The target was a HicB family antitoxin of a type II toxin-antitoxin system, from an unclassified Candidatus Omnitrophota bacterium, possibly just one domain of the protein: MKPENLVRLTVQFLQEGDTIVAYCPSLDLSAQGASLEDAKKAFQETFELFIEELNKAGKLEDVLEECGWRKAEMPNTKNGSPRWMPPRYIGNLEEEFSIPV

The starting binder was a 124-residue nanobody: QVQLVESGGGLVQAGGSLTLSCVASGRTQVVNGLGWFRQAPGKEREFVAAIRRFRGITNYADSVKGRFTISRDDAKNTVYLQMNSLKPEETAVYYCAAGLMPLKRGRPSDADYWGQGTQVTVSS

The two are predicted to dock like this:
């Protein structure tokens, strides 16, 4: 088993009918389940398979760049071993907005 | 790994309608784009239509807008292409395609998995 670089991702959970959708904006990746717990598990499984398939296809770096990820050098890395960093999450807005009815 | 199997091709007269189906199996949870390309003899494979998994956003080649409709049934892991008002120049092998990313740009290189194709022949 090889060591993995850890990244911190934001995953949003949306109620859509009887289904809870887990959505990761930094990868445009989603999964779903019947409960919050199911959706969390489904997202973890989907993420692992998604990264595996991208690696197999030799497309991981291209896809990360398309999604706005950037390579960055880690502090204290002597041989300049950059790792991928997702787009910075800087916040969200929750306010009242009107729509036509 | 994702496998795609098309069906529904055949012979149809010009102005007619046909529905293609594509059943996906395997690791379908990693597929974020599903769609259709077609290839006429002696031509390059060209984009027809695609549907994005999240939110079901669709996109179409200009030549088929208003006549073709892509849709999906998640319970059956199936994507459909409804083709109306068919023209003889739409005679081609139609391929189901799946991408790890949405097929927004409509390039064959964006697809990661392909079906074996189904022949559509439109007679005048």
């Amino acid at each position: 088993m090889k060591p993995e670089n850890l990244v911190r991702l934001t995953v949003q959970f949306l109620q859509e009918g009887d289904t809870i959708v887990a959505y990761c904006p930094s990868l445009d990746l989603s999964a779903q389940g019947a409960s919050l717990e199911d959706a969390k598990k489904a997202f973890q499984e989907t993420f692992e398979l998604f990264i595996e398939e991208l690696n197999k296809a030799g497309k991981l770096e291209d896809v990360l760049e398309e999604c706005g990820w950037r390579k960055a050098e880690m502090p204290n890395t002597k041989n300049g071993s950059p790792r991928w960093m997702p787009p910075r999450y800087i916040g969200n807005l929750e306010e009242e907005f009107s729509i036509p009815v | 790994q994702v496998q795609l199997v098309e069906s529904g091709g055949g012979l149809v007269q010009a102005g007619g309608s046909l529905t293609l189906s594509c059943v996906a199996s395997g690791r379908t949870q990693v597929v974020n784009g599903l769609g259709w390309f077609r290839q006429a003899p002696g031509k390059e494979r060209e984009f027809v239509a695609a549907i994005r998994r999240f939110r079901g956003i669709t996109n179409y080649a200009d030549s088929v807008k208003g006549r073709f409709t892509i849709s999906r049934d998640d319970a059956k892991n199936t994507v459909y292409l409804q083709m109306n008002s068919l023209k003889p120049e739409e005679t081609a092998v139609y391929y189901c395609a799946a991408g790890l990313m949405p097929l927004k740009r409509g390039r064959p290189s964006d697809a990661d998995y392909w079906g074996q194709g189904t022949q559509v022949t439109v007679s005048s």

The site spanned helices and strands of the target. The helical part mixed hydrophobic residues such as Leu49, Phe50, Leu54 and Val63 with charged ones, including Glu53, Lys59 and Glu66, while the strands presented Leu14, Val21, Tyr23, Asp28 and Ser30. Numbering is sequential along each chain, without any antibody scheme. All structures and binding effects here are model predictions, and experiments might show something different.

The starting nanobody, which served as the initial working design, could not be placed reliably on the target. The first mutant, Q29N, shortened a CDR1 side chain that therefore had no assignable contacts. Carrying Q29N, the complex was predicted to be less stable than with the working design. Its pose was also unresolved, leaving no structural explanation.

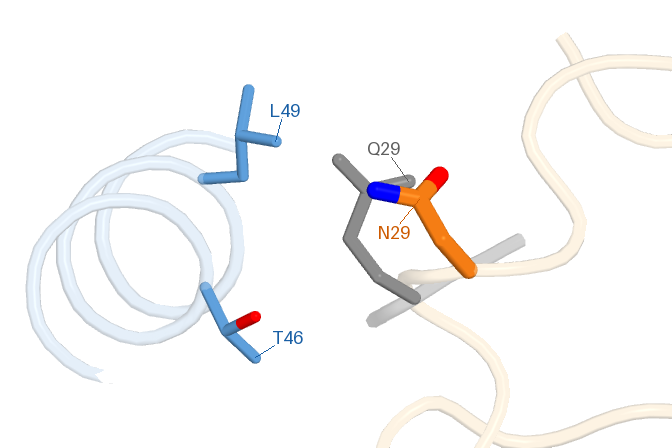
Q29N beside the target's Thr46 and Leu49, with the old side chain gray, the new one orange and target residues blue. In every panel, a dashed line is a polar contact in that particular model; only those that persist from model to model count as bonds in the text.

R55K+D110T exchanged one base for another in CDR2 and removed an acid from CDR3, neither with known partners. With both in place, the binder was predicted to underperform the working design. Again no dependable pose emerged.

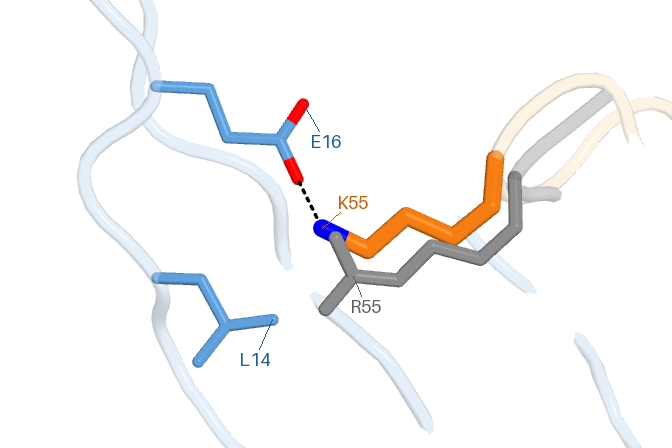
R55K with the target's Leu14 and Glu16.

L100Y+A111Y put tyrosines at two CDR3 positions whose contacts were likewise undefined. Following these substitutions, the target was expected to be bound about as well as before. Tyr100 did settle against the target's Leu54 and Ala57, while Tyr111 found no lasting partner. This hinted that a ring at 100 could engage the helical surface, but the pair was not kept.

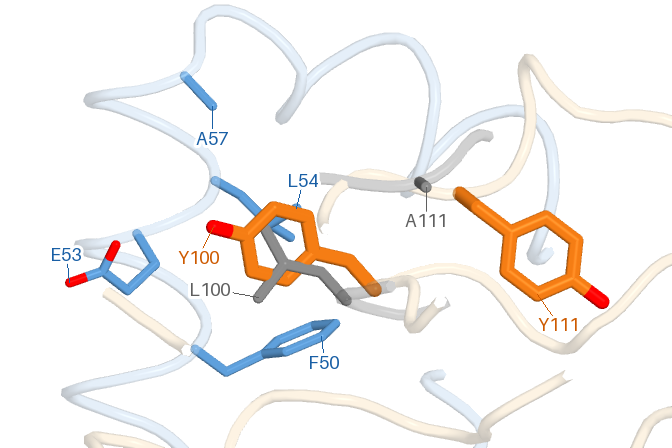
L100Y+A111Y with the target's Phe50, Glu53, Leu54 and Ala57.

R27Y+R55G removed arginines from CDR1 and CDR2 of the still unplaced binder. The modelled complex appeared less stable than that of the working design. The binding mode stayed uncertain, so neither substitution could be singled out.

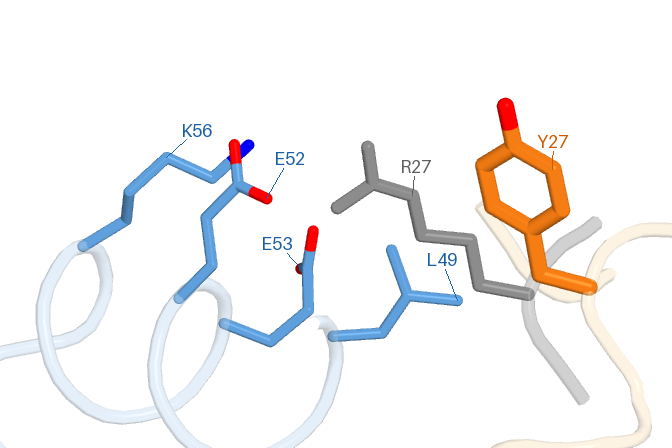
R27Y with the target's Leu49, Glu52, Glu53 and Lys56.

L100Q+A111E returned to the CDR3 pair, Leu100 and Ala111, this time with polar side chains. This mutant was predicted to underperform the working design. It had no clear pose, although trading nonpolar groups for an amide and an acid may have left the loop less suited to a hydrophobic surface.

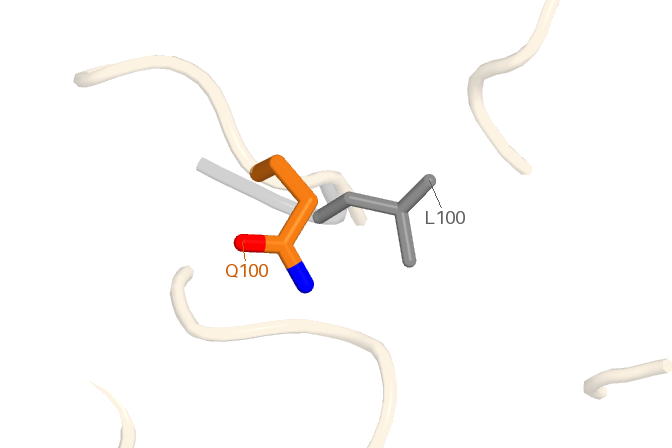
L100Q, with the old binder laid onto the new pose and no target residue near enough to draw.

R55G+L100F stripped the side chain from CDR2 position 55 and put a phenyl ring at CDR3 position 100, neither old residue having defined contacts. Following this pair, the target was predicted to be bound far better, and the mutant became the working design. Phe100 lay against the target's Phe50, Leu54 and Ala57 and alongside Glu53 and Lys59, while Gly55 made no consistent contact. The ring probably anchored the loop by covering a hydrophobic patch, though neither substitution was tested alone and the glycine may have helped.

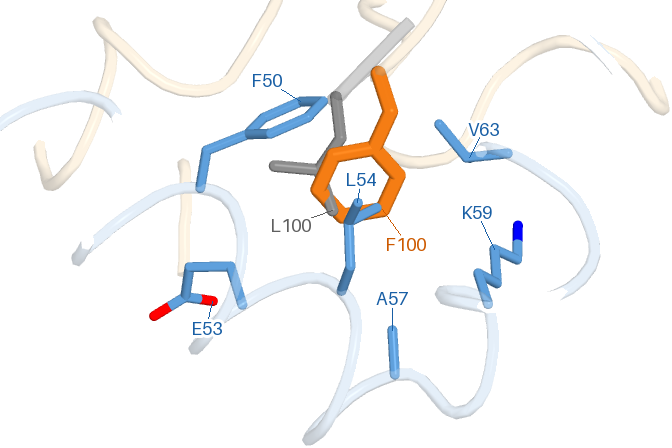
L100F with the target's Phe50, Glu53, Leu54, Ala57, Lys59 and Val63.

R52S+P102K altered two binder residues near the target's Asp28. Arg52 in CDR2 formed a salt bridge with it and a hydrogen bond to the target's Tyr23, whereas Pro102 in CDR3 only grazed the aspartate. Carrying the pair, the complex was computed to be less stable. Ser52 no longer held the target, and Lys102 took over the salt bridge. A replacement charge apparently did not make up for losing the arginine, the proline's rigidity, or both.

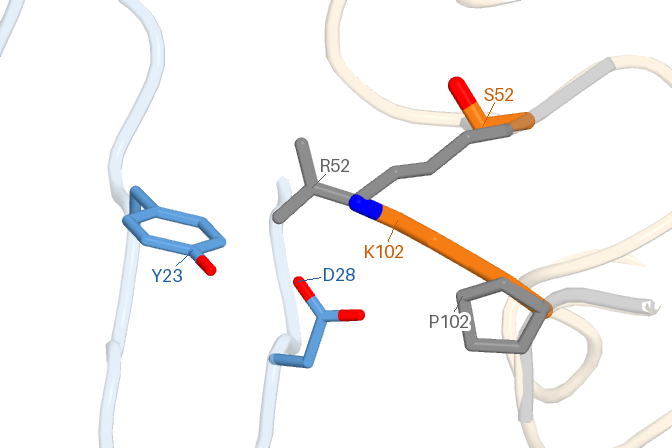
R52S+P102K with the target's Tyr23 and Asp28.

T28A trimmed a CDR1 threonine that had no persistent contact with the target. With T28A in place, the binder was predicted to outperform the working design, and the substitution was carried forward. Ala28 also stayed clear of the target, and a salt bridge between the binder's Arg105 and the target's Glu66 disappeared. The contacts did not explain the gain, which may have come from the conformation of CDR1.

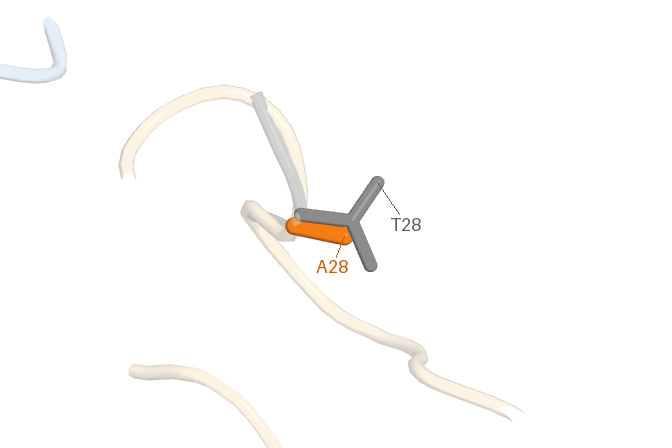
T28A, with no target residue near enough to draw.

F54M+P102K replaced CDR2's Phe54, which covered the target's Leu14, Val21 and Tyr23, along with Pro102 at the edge of the target's Asp28. Following these substitutions, predicted binding was far worse. Met54 retained only Tyr23, and Lys102 merely brushed Asp28. A flexible methionine probably covered the strands less well than a flat ring, but P102K had now appeared in two weaker mutants and could have shared the blame.

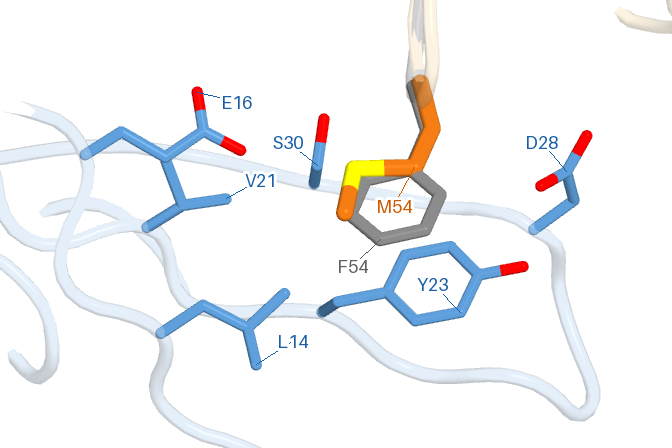
F54M with the target's Leu14, Val21, Tyr23 and Ser30.

I57S made a CDR2 residue smaller and polar at a position that did not regularly touch the target. Carrying I57S, the modelled complex appeared as stable as before, and the working design stayed unchanged. Ser57 found no partner either, consistent with a tolerant position. The bridge from the binder's Arg105 to the target's Glu66 returned without evident benefit.

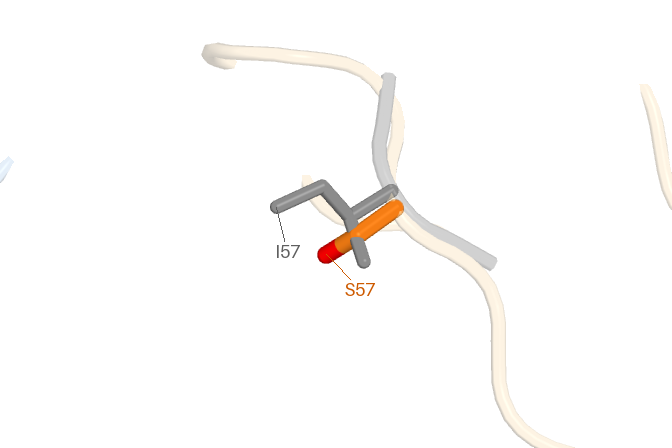
I57S, with no target residue within drawing range.

Q29F+M101E changed two residues facing the helices. Gln29 in CDR1 rested on the target's Thr46 and Leu49, and Met101 in CDR3 on its Val63, Glu66 and Cys67. With both substitutions, the binder was predicted to fall far short of the working design, and it lost its defined pose. Glu101 would have brought a charge onto a partly hydrophobic surface beside another acid, a plausible cause, although the bulk of Phe29 could also have interfered.

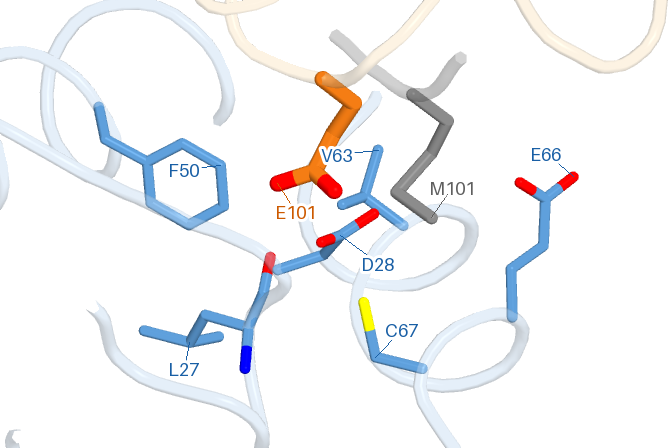
M101E with the target's Leu27, Phe50, Val63, Glu66 and Cys67.

R27E+F54Y reversed a charge in CDR1 and added a hydroxyl in CDR2. The binder's Arg27 lay along the target's Leu49 and paired with its Glu52 and Glu53, despite the nearby Lys56, while Phe54 sat on the strand patch. The target was expected to be bound far worse after this change. Glu27 kept Leu49 but lost the salt bridges and faced the like charge of the target's Glu53. Tyr54 preserved the ring's contacts and added the target's Ser30. The charge reversal was thus the likelier cause, without the hydroxyl being cleared.

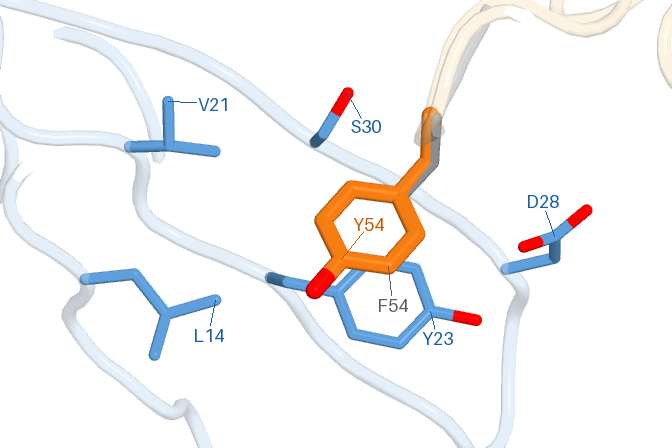
F54Y with the target's Leu14, Val21, Tyr23 and Ser30.

R53K+I57S changed two CDR2 residues: Arg53, which just skimmed the target's Ser30, and the noncontacting Ile57. Carrying both, the complex was predicted to be more stable, and this became the working design. Lys53 donated a hydrogen bond to the backbone of Ser30, and the binder's Phe54 now leaned on that serine too. Ser57 remained uninvolved. Since I57S alone had been neutral, the lysine probably supplied the gain, perhaps by letting CDR2 sit more closely against the strand.

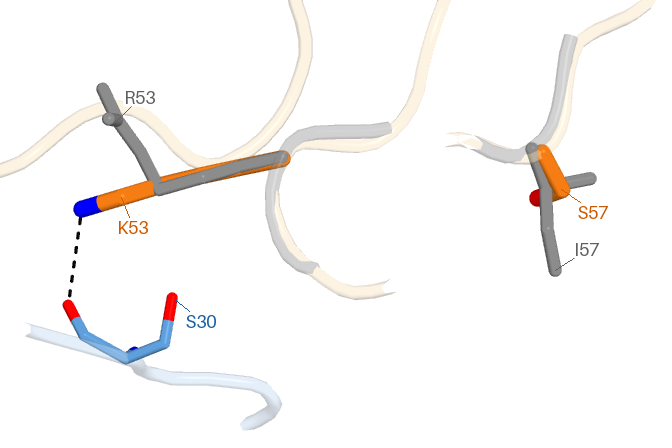
R53K+I57S with the target's Ser30.

V30L+F100H altered neighbors on the helical surface. Val30 in CDR1 touched the target's Leu49, Phe50 and Glu53, and Phe100 in CDR3 covered the adjoining patch from Phe50 to Lys59. With this pair in place, the binder was predicted to underperform by a wide margin. It could no longer be positioned with confidence. The smaller, more polar histidine may have been a poor cover for that patch, or the larger leucine may have crowded the helix.

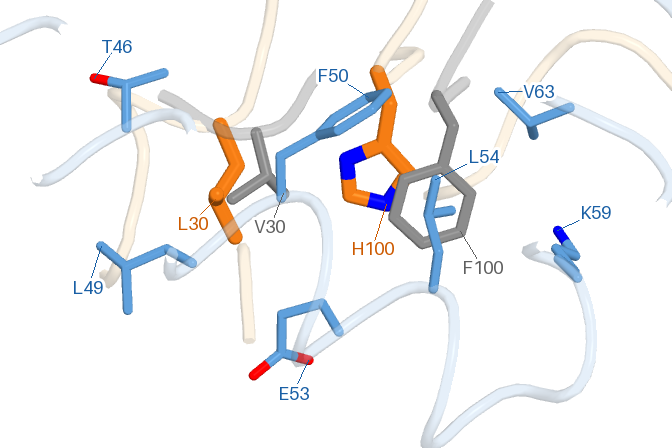
V30L+F100H with the target's Leu49, Phe50, Glu53, Leu54 and Lys59.

K53R+F54T restored arginine in place of the CDR2 lysine bonded to the target's Ser30, and removed the ring lying over its Leu14, Val21, Tyr23 and Ser30. Following these substitutions, computed binding was far worse. Arg53 kept the backbone hydrogen bond, so that interaction was not unique to lysine. Thr54 touched Tyr23 and hydrogen bonded to Ser30 but left Leu14 and Val21, just as methionine had. Lost hydrophobic coverage probably mattered most, though the reversion may have added to the cost.

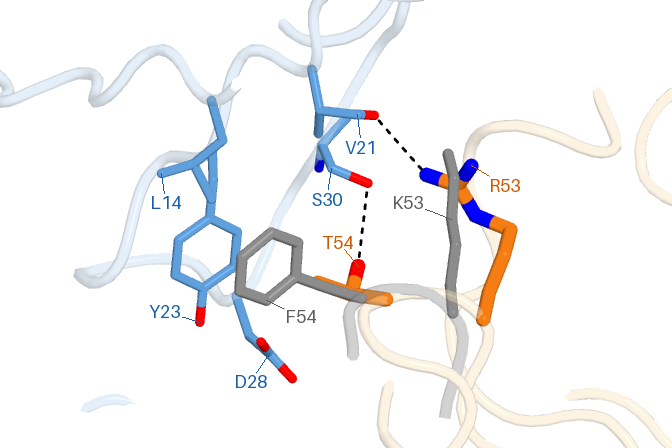
K53R+F54T with the target's Leu14, Val21, Tyr23 and Ser30.

R105H replaced the CDR3 arginine that, in this working design, was again paired with the target's Glu66. Carrying R105H, the modelled complex appeared about as stable as before, and the substitution was not adopted. His105 made no sustained contact. The salt bridge, which had come and gone in earlier mutants, seemed to contribute little, as is common for exposed ion pairs.

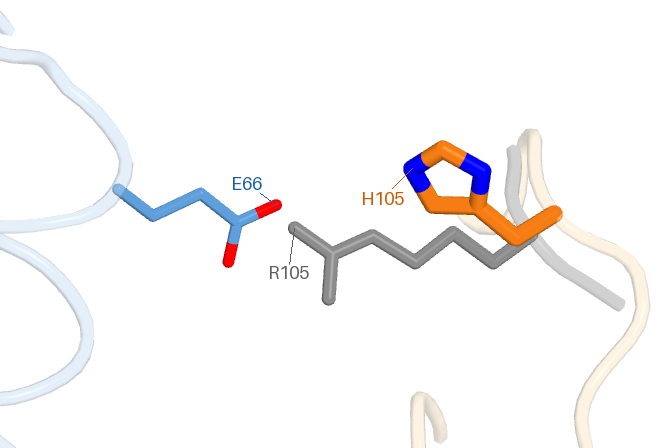
R105H with the target's Glu66.

D112K+Y113W changed the end of CDR3, where Asp112 lay against the target's Lys59 in a salt bridge and Tyr113 lightly touched its Glu53. With both in place, the binder was predicted to do far worse than the working design. Lys112 lost Lys59 and only grazed the target's Ala57, while Trp113 had no stable contact. Turning an attractive charge into a repulsive one was the simplest explanation, although the larger indole could also have disturbed the loop.

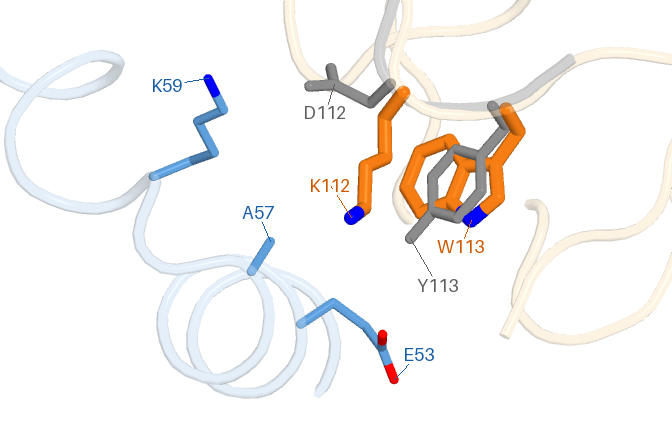
D112K+Y113W with the target's Glu53, Ala57 and Lys59.

The best design overall carried T28A+R53K+R55G+I57S+L100F and was predicted to bind far better than the start, with a moderately confident interface: QVQLVESGGGLVQAGGSLTLSCVASGRAQVVNGLGWFRQAPGKEREFVAAIRKFGGSTNYADSVKGRFTISRDDAKNTVYLQMNSLKPEETAVYYCAAGFMPLKRGRPSDADYWGQGTQVTVSS

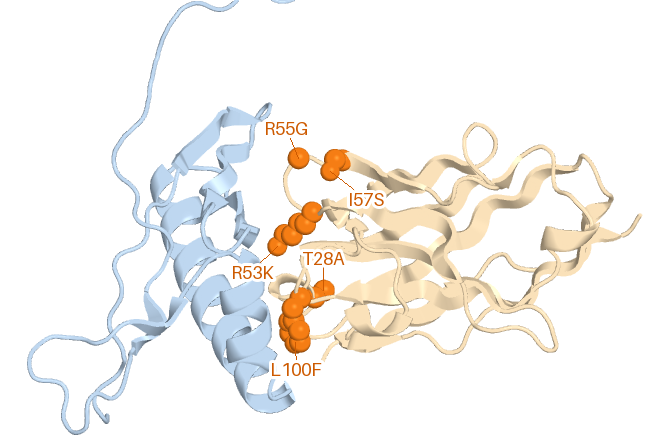
The whole final complex, with the target pale blue, the binder pale orange and side chains that differ from the start as orange spheres.

Taken together, the predictions favored a binder that covered two hydrophobic patches with aromatic rings. Phe100 occupied the helical patch around the target's Phe50, Leu54 and Ala57, and Phe54 the strand patch of its Leu14, Val21 and Tyr23. Around the helical patch they favored keeping the compact Val30 against the target's Leu49 and Phe50, Gln29 against its Thr46 and Leu49, and the nonpolar Met101 against its Val63 and Cys67.

Around these they favored complementary charges: the binder's Arg27 for the target's Glu52 and Glu53, Arg52 for its Asp28 and Tyr23, and Asp112 for its Lys59. The binder's Lys53 and Asn32 added hydrogen bonds to the target backbone at Ser30 and Asp28, respectively. Alanine was preferred to threonine at binder position 28, while 57 and 105 tolerated the replacements tried.

Predicted binding suffered in mutants with reversed charges at binder positions 27 or 112, serine at 52, a nonaromatic residue at 54, glutamine or histidine at 100, an acid at 101, or lysine at 102. Each came with a second substitution, so these are things to avoid on the combined evidence of contacts and outcomes, with their individual costs unresolved.